A phenylalanine sits in the middle of a helical stretch of DivIVA, a cell division protein from Alicyclobacillaceae. Other hydrophobic side chains line up on either side of it, with acidic residues along the edges. Facing this surface is a 78-residue minibinder built from two helices.

The target sequence: MTKRYYSVREANERLPALREQIKELKQAREEITIRRLSIERKKREIKSVTPDQFFLEEAEIEFMLIAARQQIDHLEAQSIFIKDIDAGLIDFLTKIGDREGYLCWRNGEPSVRFWHGIEEGFSGRKPLFDQEI

The starting binder: MSRLEELIEKAERFLEKFQAFLERKIRELEEAKEKGDDEKVEEKLRKIRRVRRFLRKVRMMRRSFLRQLEEEEEEEEE

Predicted structure:
């Protein structure tokens, strides 16, 4: 697998598309949850469930899961990692000096302004100016 | 086999499975018509329309995966 390292500028250039992709993933996750609860409720209300009664509905959920997973896998192949869909936490693989690290962005922030080390997370992120020191 | 190739094959098997399901539902529709069961005919028609819309979505997703696979192969050749 080929790693890609992002500069701050390159990461910022990806944000408009990422905002849309995160929105789509959140909508899919919410829709999947609603559909699962609806199927579970209907199954509890029905005494005699036939084998294919929910066949289409379950297939539609599986299709949505496949589509969402492929979107996530595609981003990961570009070294972009969604850490939390609901919070919109994104890490871009980068280099800080000689070492690997992550540029860290949260949906709602206007730009990429933070980083953290490989074993750190969102709570341990630092402003980019500190990395220069 | 790449992960994307695996997903394309899954989509193809999925299309075959649901095409068979659709054909079964069409046969059930024809049986309902022969019996004159208008309520069941309308129920089957609604199901058939929903399956067809779903199959269209799956075909579009497969097409999208194929385009992504072609892009990955072009990047590797460069």
């Amino acid at each position: 697998m080929t790693k890609r390292y992002y500069s701050v500028r390159e990461a910022n250039e990806r944000l408009p598309a990422l905002r849309e992709q995160i929105k789509e993933l959140k909508q899919a996750r919410e829709e999947i949850t609603i559909r699962r609860l609806s199927i579970e409720r209907k199954k509890r209300e029905i005494k005699s469930v036939t084998p294919d009664q929910f066949f289409l509905e379950e297939a539609e959920i599986e299709f949505m899961l496949i589509a969402a997973r492929q979107q996530i896998d595609h981003l990961e192949a570009q070294s972009i990692f969604i850490k939390d869909i609901d919070a919109g936490l994104i890490d871009f693989l980068t280099k800080i000096g000689d070492r690997e690290g992550y540029l860290c962005w949260r949906n709602g922030e206007p730009s990429v302004r933070f980083w953290h080390g490989i074993e750190e997370g969102f709570s341990g992120r630092k402003p980019l100016f500190d990395q220069e020191i | 086999m790449s992960r994307l190739e695996e997903l394309i094959e899954k989509a193809e098997r999925f299309l075959e499975k649901f095409q068979a399901f659709l054909e079964r539902k069409i046969r059930e529709l024809e049986e309902a018509k022969e019996k004159g069961d208008d309520e069941k005919v309308e129920e089957k028609l609604r199901k058939i329309r929903r399956v067809r819309r779903f199959l269209r979505k799956v075909r579009m997703m497969r097409r999208s995966f194929l385009r992504q696979l072609e892009e990955e192969e072009e990047e590797e050749e460069e």

That central target residue is F63, and the binder's second helix meets it with F54, K57, V58 and M61. Toward one end of the site, the binder's first helix lays F18 and F21 against the target's F55. At the other end, binder R3 forms a salt bridge with target D73.

The structures here are computer models, so every effect on binding is a prediction, not a measurement. Each round makes substitutions in the best binder so far, the template, and is judged against it.

Does F18P/R50Q leave the binder's affinity intact? Yes, predicted affinity is about the same. In the first helix, F18 lies against the target's F55, L56 and A59, while proline reaches only F55. In the second, glutamine keeps R50's contact with target L56 but gives up salt bridges to E57 and E60, along with an unfavorable approach to the positive R35. Losses and relief may offset each other, and the starting design remains the template.

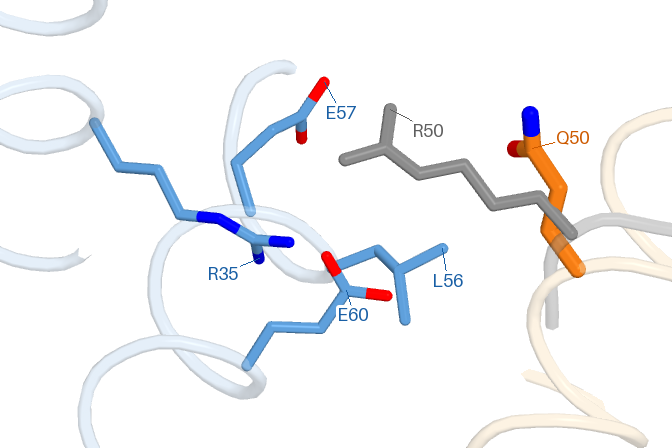
R50Q beside R35, L56, E57 and E60, with the old side chain in gray, the new one in orange and the target's residues in blue. Throughout, dashed lines are the polar contacts of just the one model drawn; some don't hold up in repeat predictions, and the text doesn't count them.

Is F54L/F65Q bad news for binding? No, the prediction is neutral. Both substitutions remove rings from the second helix. L54 lets go of target L56 but still covers A59, E60 and F63, so a smaller hydrophobic side chain seems able to do much of the job. Q65 loses the contact with target I66 and hydrogen-bonds to Q70, while the binder's Q68 stops doing so. Neither substitution is kept.

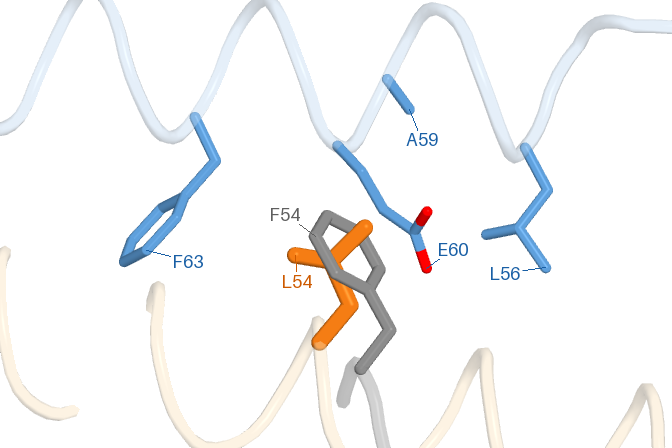
F54L with the target's L56, A59, E60 and F63.

Does K17H/M61S make the binder–target association less stable? No, modeled stability hardly moves. Histidine rests on target F55 just as lysine does. In the second helix, M61 stretches across the target's F63, I66 and A67, whereas the short serine touches only F63. That thinner packing might be expected to cost something, and the contacts don't explain why it doesn't. The template stays as it is.

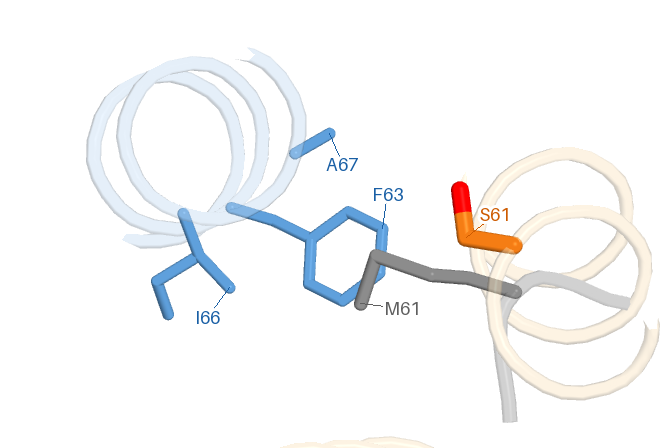
M61S with the target's F63, I66 and A67.

Is the K57E/Q68M variant predicted to be the better binder? No, it comes out comparable, and is set aside. Position 57 reverses its charge yet still leans on target F63, which suggests that the side chain's carbon stem matters more there than its tip. Near the end of the same helix, methionine replaces Q68's hydrogen bond to target Q70 with simple packing on that residue.

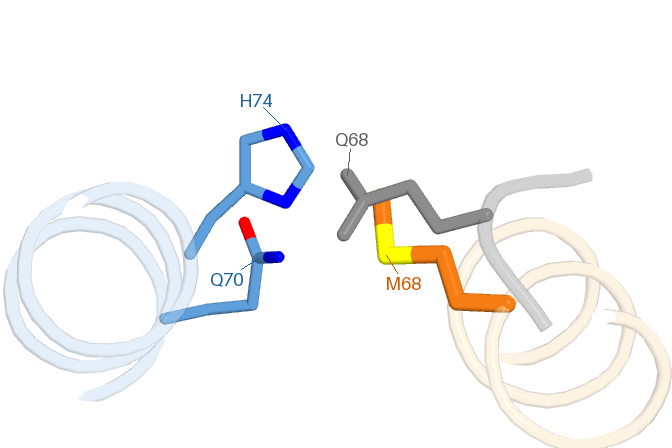
Q68M with the target's Q70 and H74.

Does F18H/V58I make this a better binder? Yes, a far better one by prediction. H18 keeps the target's F55 and A59 but releases L56, and I58 only grazes F63, where valine sits against it. Elsewhere, binder F14 reaches target I66 and K17 gains a salt bridge to E62, while R50 loses its bridges to E57 and E60.

The first helix may settle more comfortably without the phenylalanine at 18, but the contacts don't account for a gain this large, and neither substitution can claim it alone. Both go into the new template.

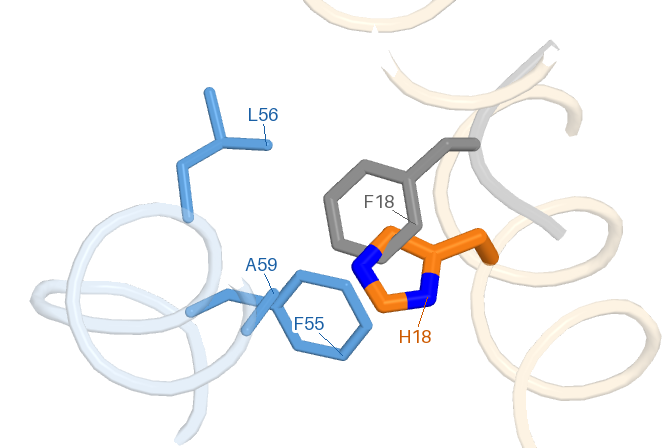
F18H with the target's F55, L56 and A59.

Does H18M/R24M leave affinity intact? Yes, it is predicted to hold steady. Methionine at 18 meets the same target residues as histidine, F55 and A59, so nothing seems to demand histidine's ring or polarity. Farther along the first helix, M24 stays against target D52 but cannot form R24's salt bridge. Binder R50 regains its bridge to E60, which may compensate. The template keeps H18 and R24.

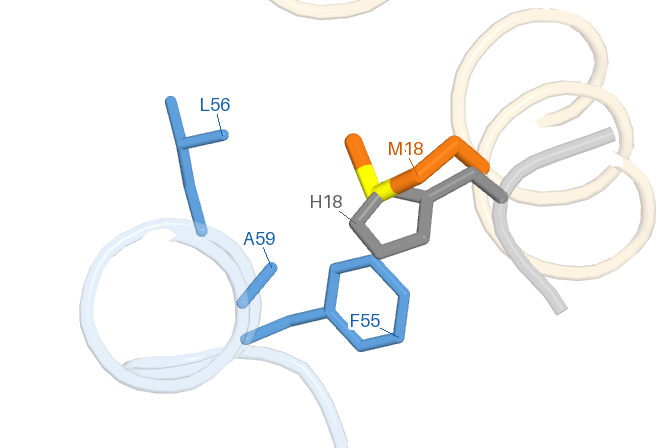
H18M with the target's F55, L56 and A59.

Does R3V/F54R spell trouble for binding? Yes, predicted binding suffers badly. In the template, R3 pairs with the target's D73 and E76, and valine merely touches D73. Meanwhile, F54's packing on A59, E60 and F63 gives way to an arginine salt bridge with E60.

Leucine is tolerated at 54, so a plausible reading is that this spot needs hydrophobic cover, which an ion pair cannot replace. The loss at position 3 may contribute too, and both substitutions are dropped.

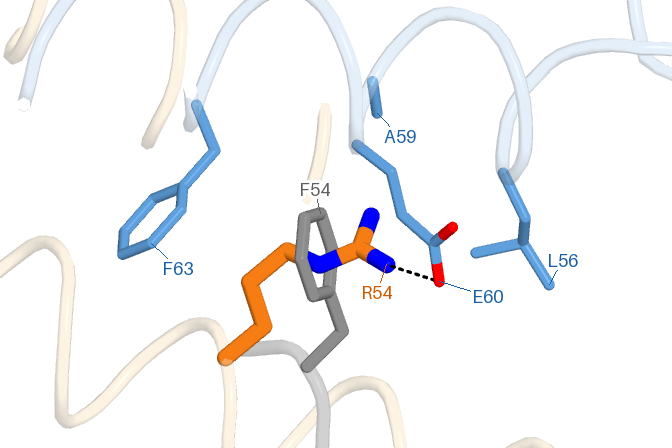
F54R with the target's L56, A59, E60 and F63.

Does K10R/H18R make the association less stable? Yes, it is predicted to be far less stable. In the template's first helix, K10 lies on target I66 and H18 on F55 and A59. The variant has no reliably modeled position on the target, so there are no new contacts to read. A long, charged arginine could be a poor match for the hydrophobic surface opposite 18, though K10R cannot be cleared of blame. The template is unchanged.

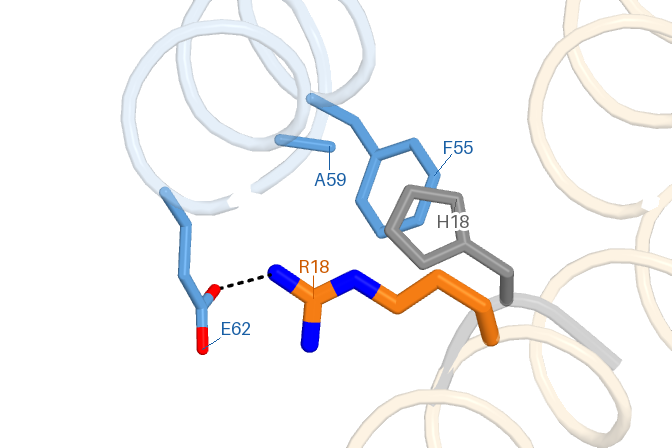
H18R with the target's F55, A59 and E62.

Is R3E/F21Y predicted to give the better binder? No, a worse one. Tyrosine at 21 keeps phenylalanine's contacts with the target's D52, F55 and L56. The visible change is at the start of the first helix, where glutamate puts a negative charge beside target D73 and E76, turning attraction into repulsion. That is the likelier cause, although tyrosine's hydroxyl could carry its own cost. Neither goes forward.

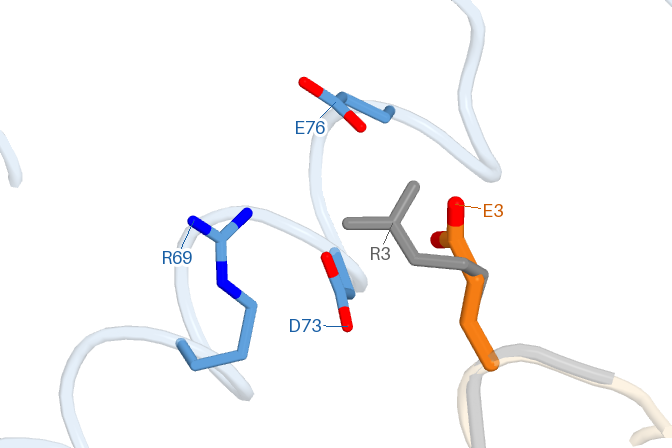
R3E with the target's R69, D73 and E76.

Does R3H/R24I improve the binder? No, the prediction is far worse. These arginines hold opposite ends of the site, R3 at the target's D73 and E76 and R24 at D52, and the variant's placement is too uncertain to describe. Since R24M is tolerated, losing the bridge to D52 is unlikely to be the whole story. Losing both pairings together may be too much, or the shorter replacements may fit poorly. Both arginines stay.

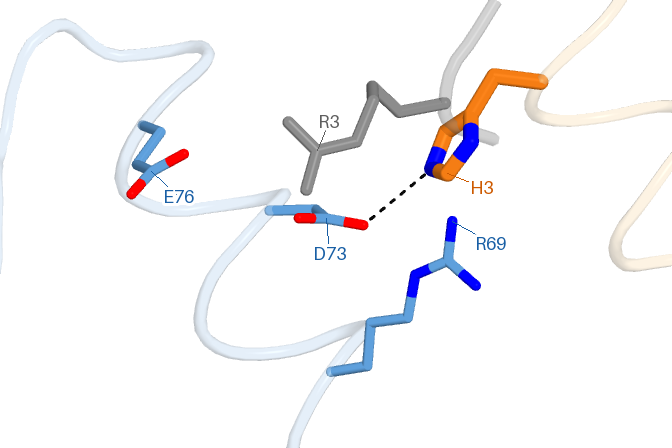
R3H with the target's R69, D73 and E76.

Does F14L leave affinity where it is? No, predicted affinity actually rises, and here a single substitution earns the credit. In the middle of the first helix, F14 contacts the target's A59, E62, F63 and I66. Leucine keeps all of these except I66. Touching less can evidently be an advantage, perhaps because a compact hydrophobic side chain fits beside F63 more easily than a rigid ring. L14 joins the template.

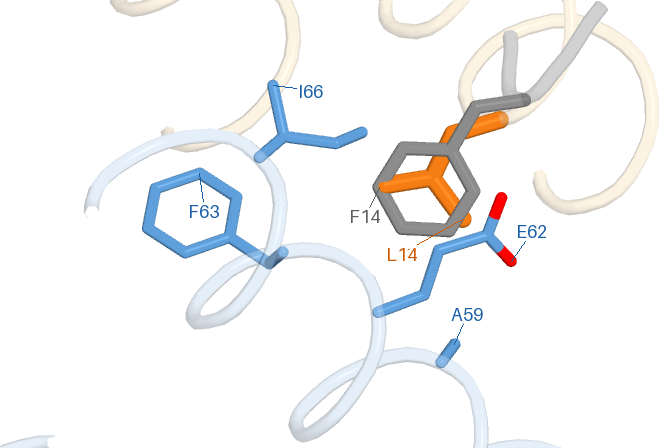
F14L with the target's A59, E62, F63 and I66.

Is K17R/H18V bad news for binding? No, binding is expected to improve. R17 preserves lysine's salt bridge to target E62 and also lies against F55, putting both its charged tip and its long stem to use. By now H18 only brushes the target's F55, L56 and A59, whereas valine makes proper contact with F55.

The binder's F21 and V51 also pick up target L56. Snugger packing around this end of the site may explain the gain, though the substitutions' shares can't be separated. Both enter the template.

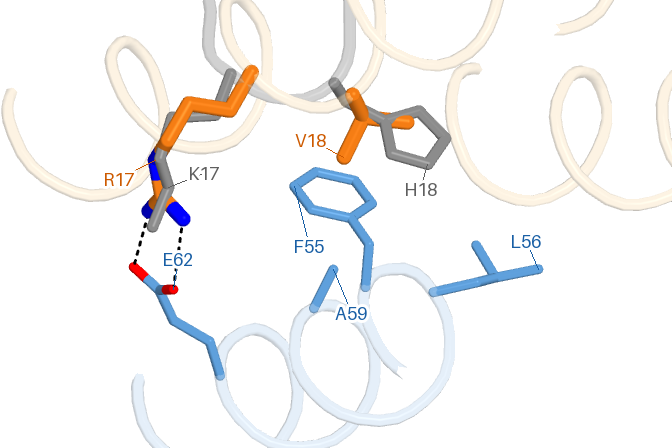
K17R/H18V with the target's F55, L56, A59 and E62.

Does R3M/E77A destabilize the association? No, computed stability is about the same. Position 77, at the binder's tail, has no lasting contact with the target as either glutamate or alanine. M3 still rests on target D73 but forms no salt bridges with D73 or E76.

This tempers the earlier results at position 3: positive charge appears dispensable, at least in this variant, and a long neutral side chain can stand in. The template retains R3 and E77.

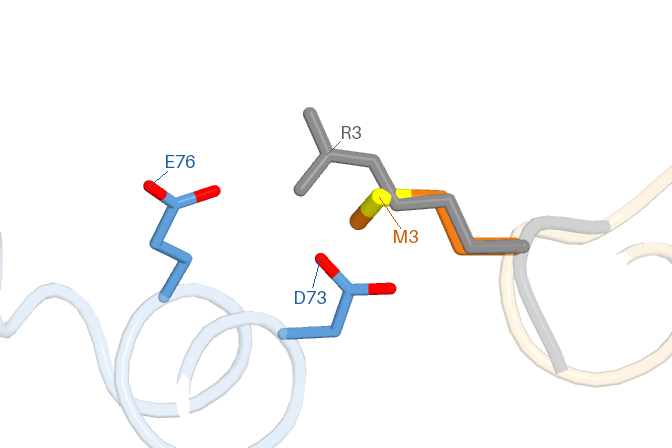
R3M with the target's D73 and E76.

Is F65L predicted to be the better binder? No, the two are comparable. Late in the second helix, leucine keeps the contact with target Q70 and gives up I66. Neighbors appear to take up the slack: binder L7 reaches I66, S64 hydrogen-bonds to Q70, and Q68 touches target H74. The ring looks optional here, but with no gain from removing it, F65 stays.

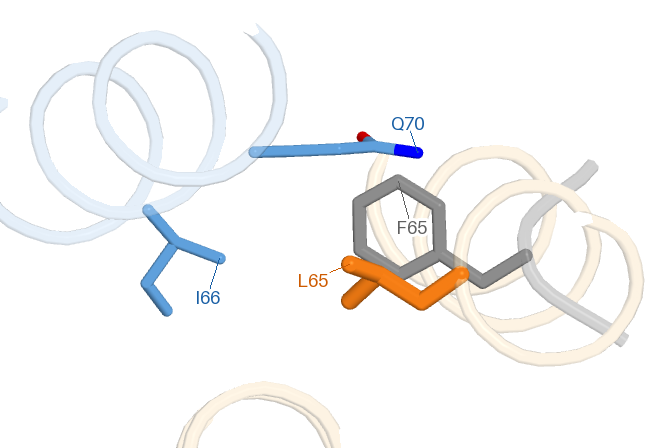
F65L with the target's I66 and Q70.

Does L7F/F54L make a better binder? No, it is no different by prediction. In the first helix, the larger F7 adds target D73 to leucine's contacts with R69 and Q70, while binder R3 loses its bridge to E76. L54 again drops L56 but holds A59, E60 and F63, supporting the idea that hydrophobic character counts for more than aromaticity there. The template carries on unchanged.

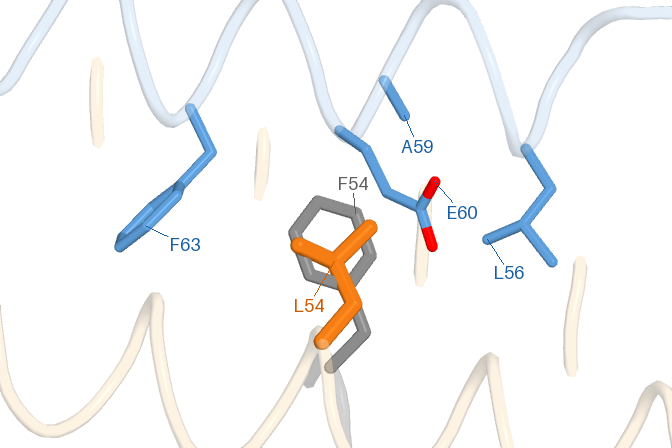
F54L with the target's L56, A59, E60 and F63.

Does A11T/K57R leave affinity intact? Yes, modeled affinity is much the same. Position 11 in the first helix scarcely reaches target I66 as either alanine or threonine. At 57, arginine lies against target F63 as lysine and glutamate do, again consistent with a contact made by the stem. Neither substitution is adopted.

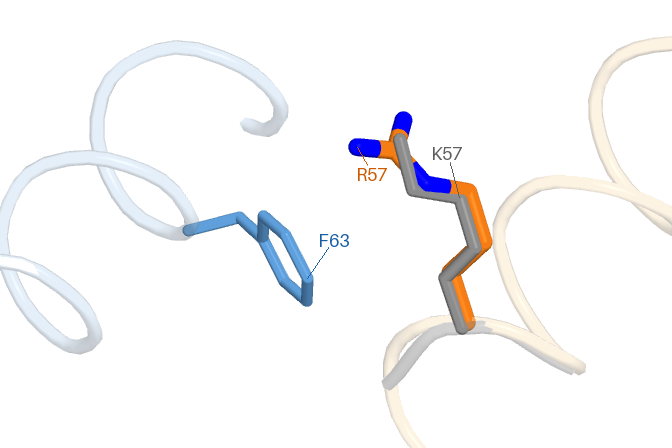
K57R with the target's F63.

The best design overall is the template from round 12, carrying F14L/K17R/F18V/V58I. It is predicted to bind far better than the starting design, and its interface is modeled with confidence.

Its sequence: MSRLEELIEKAERLLERVQAFLERKIRELEEAKEKGDDEKVEEKLRKIRRVRRFLRKIRMMRRSFLRQLEEEEEEEEE

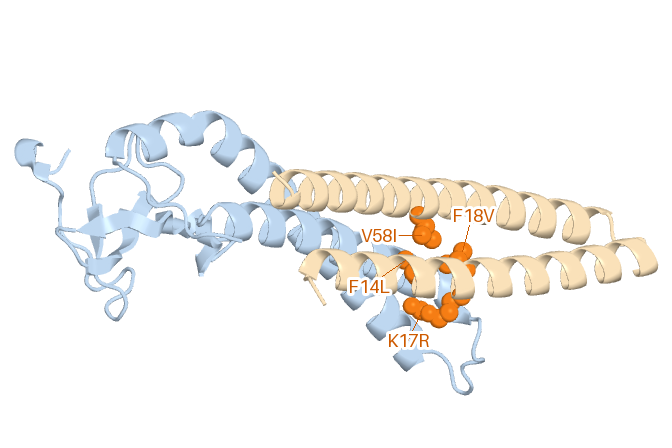
The whole final complex, with the target in pale blue, the binder in pale orange and the side chains that differ from the start as orange spheres.

What does this target want from a binder? The predictions favor hydrophobic cover over its F55, L56, A59, F63 and I66, supplied mainly by binder positions 14, 18, 21, 54, 58 and 61. Bigger is not always better. Leucine beats phenylalanine at 14, the best design has valine at 18 and isoleucine at 58, and 54 accepts phenylalanine or leucine. The best design keeps phenylalanine at 21 and methionine at 61, though serine is tolerated at the latter. Positions 7, 57, 65 and 68 also allow some variety.

Around that core, the favored design sets long, positive side chains against the target's acids: R17 at E62, R24 and K25 at D52, R50 at E60, and R3 at D73 and E76. Several of these bridges can be lost without a predicted penalty, and methionine can serve at 3 or 24. The choices to avoid, each seen only alongside another substitution, are arginine on the hydrophobic surface at 18 or 54 and glutamate or a shorter side chain at 3. K10R, F21Y and R24I deserve caution too, since they appear only in variants predicted to bind worse.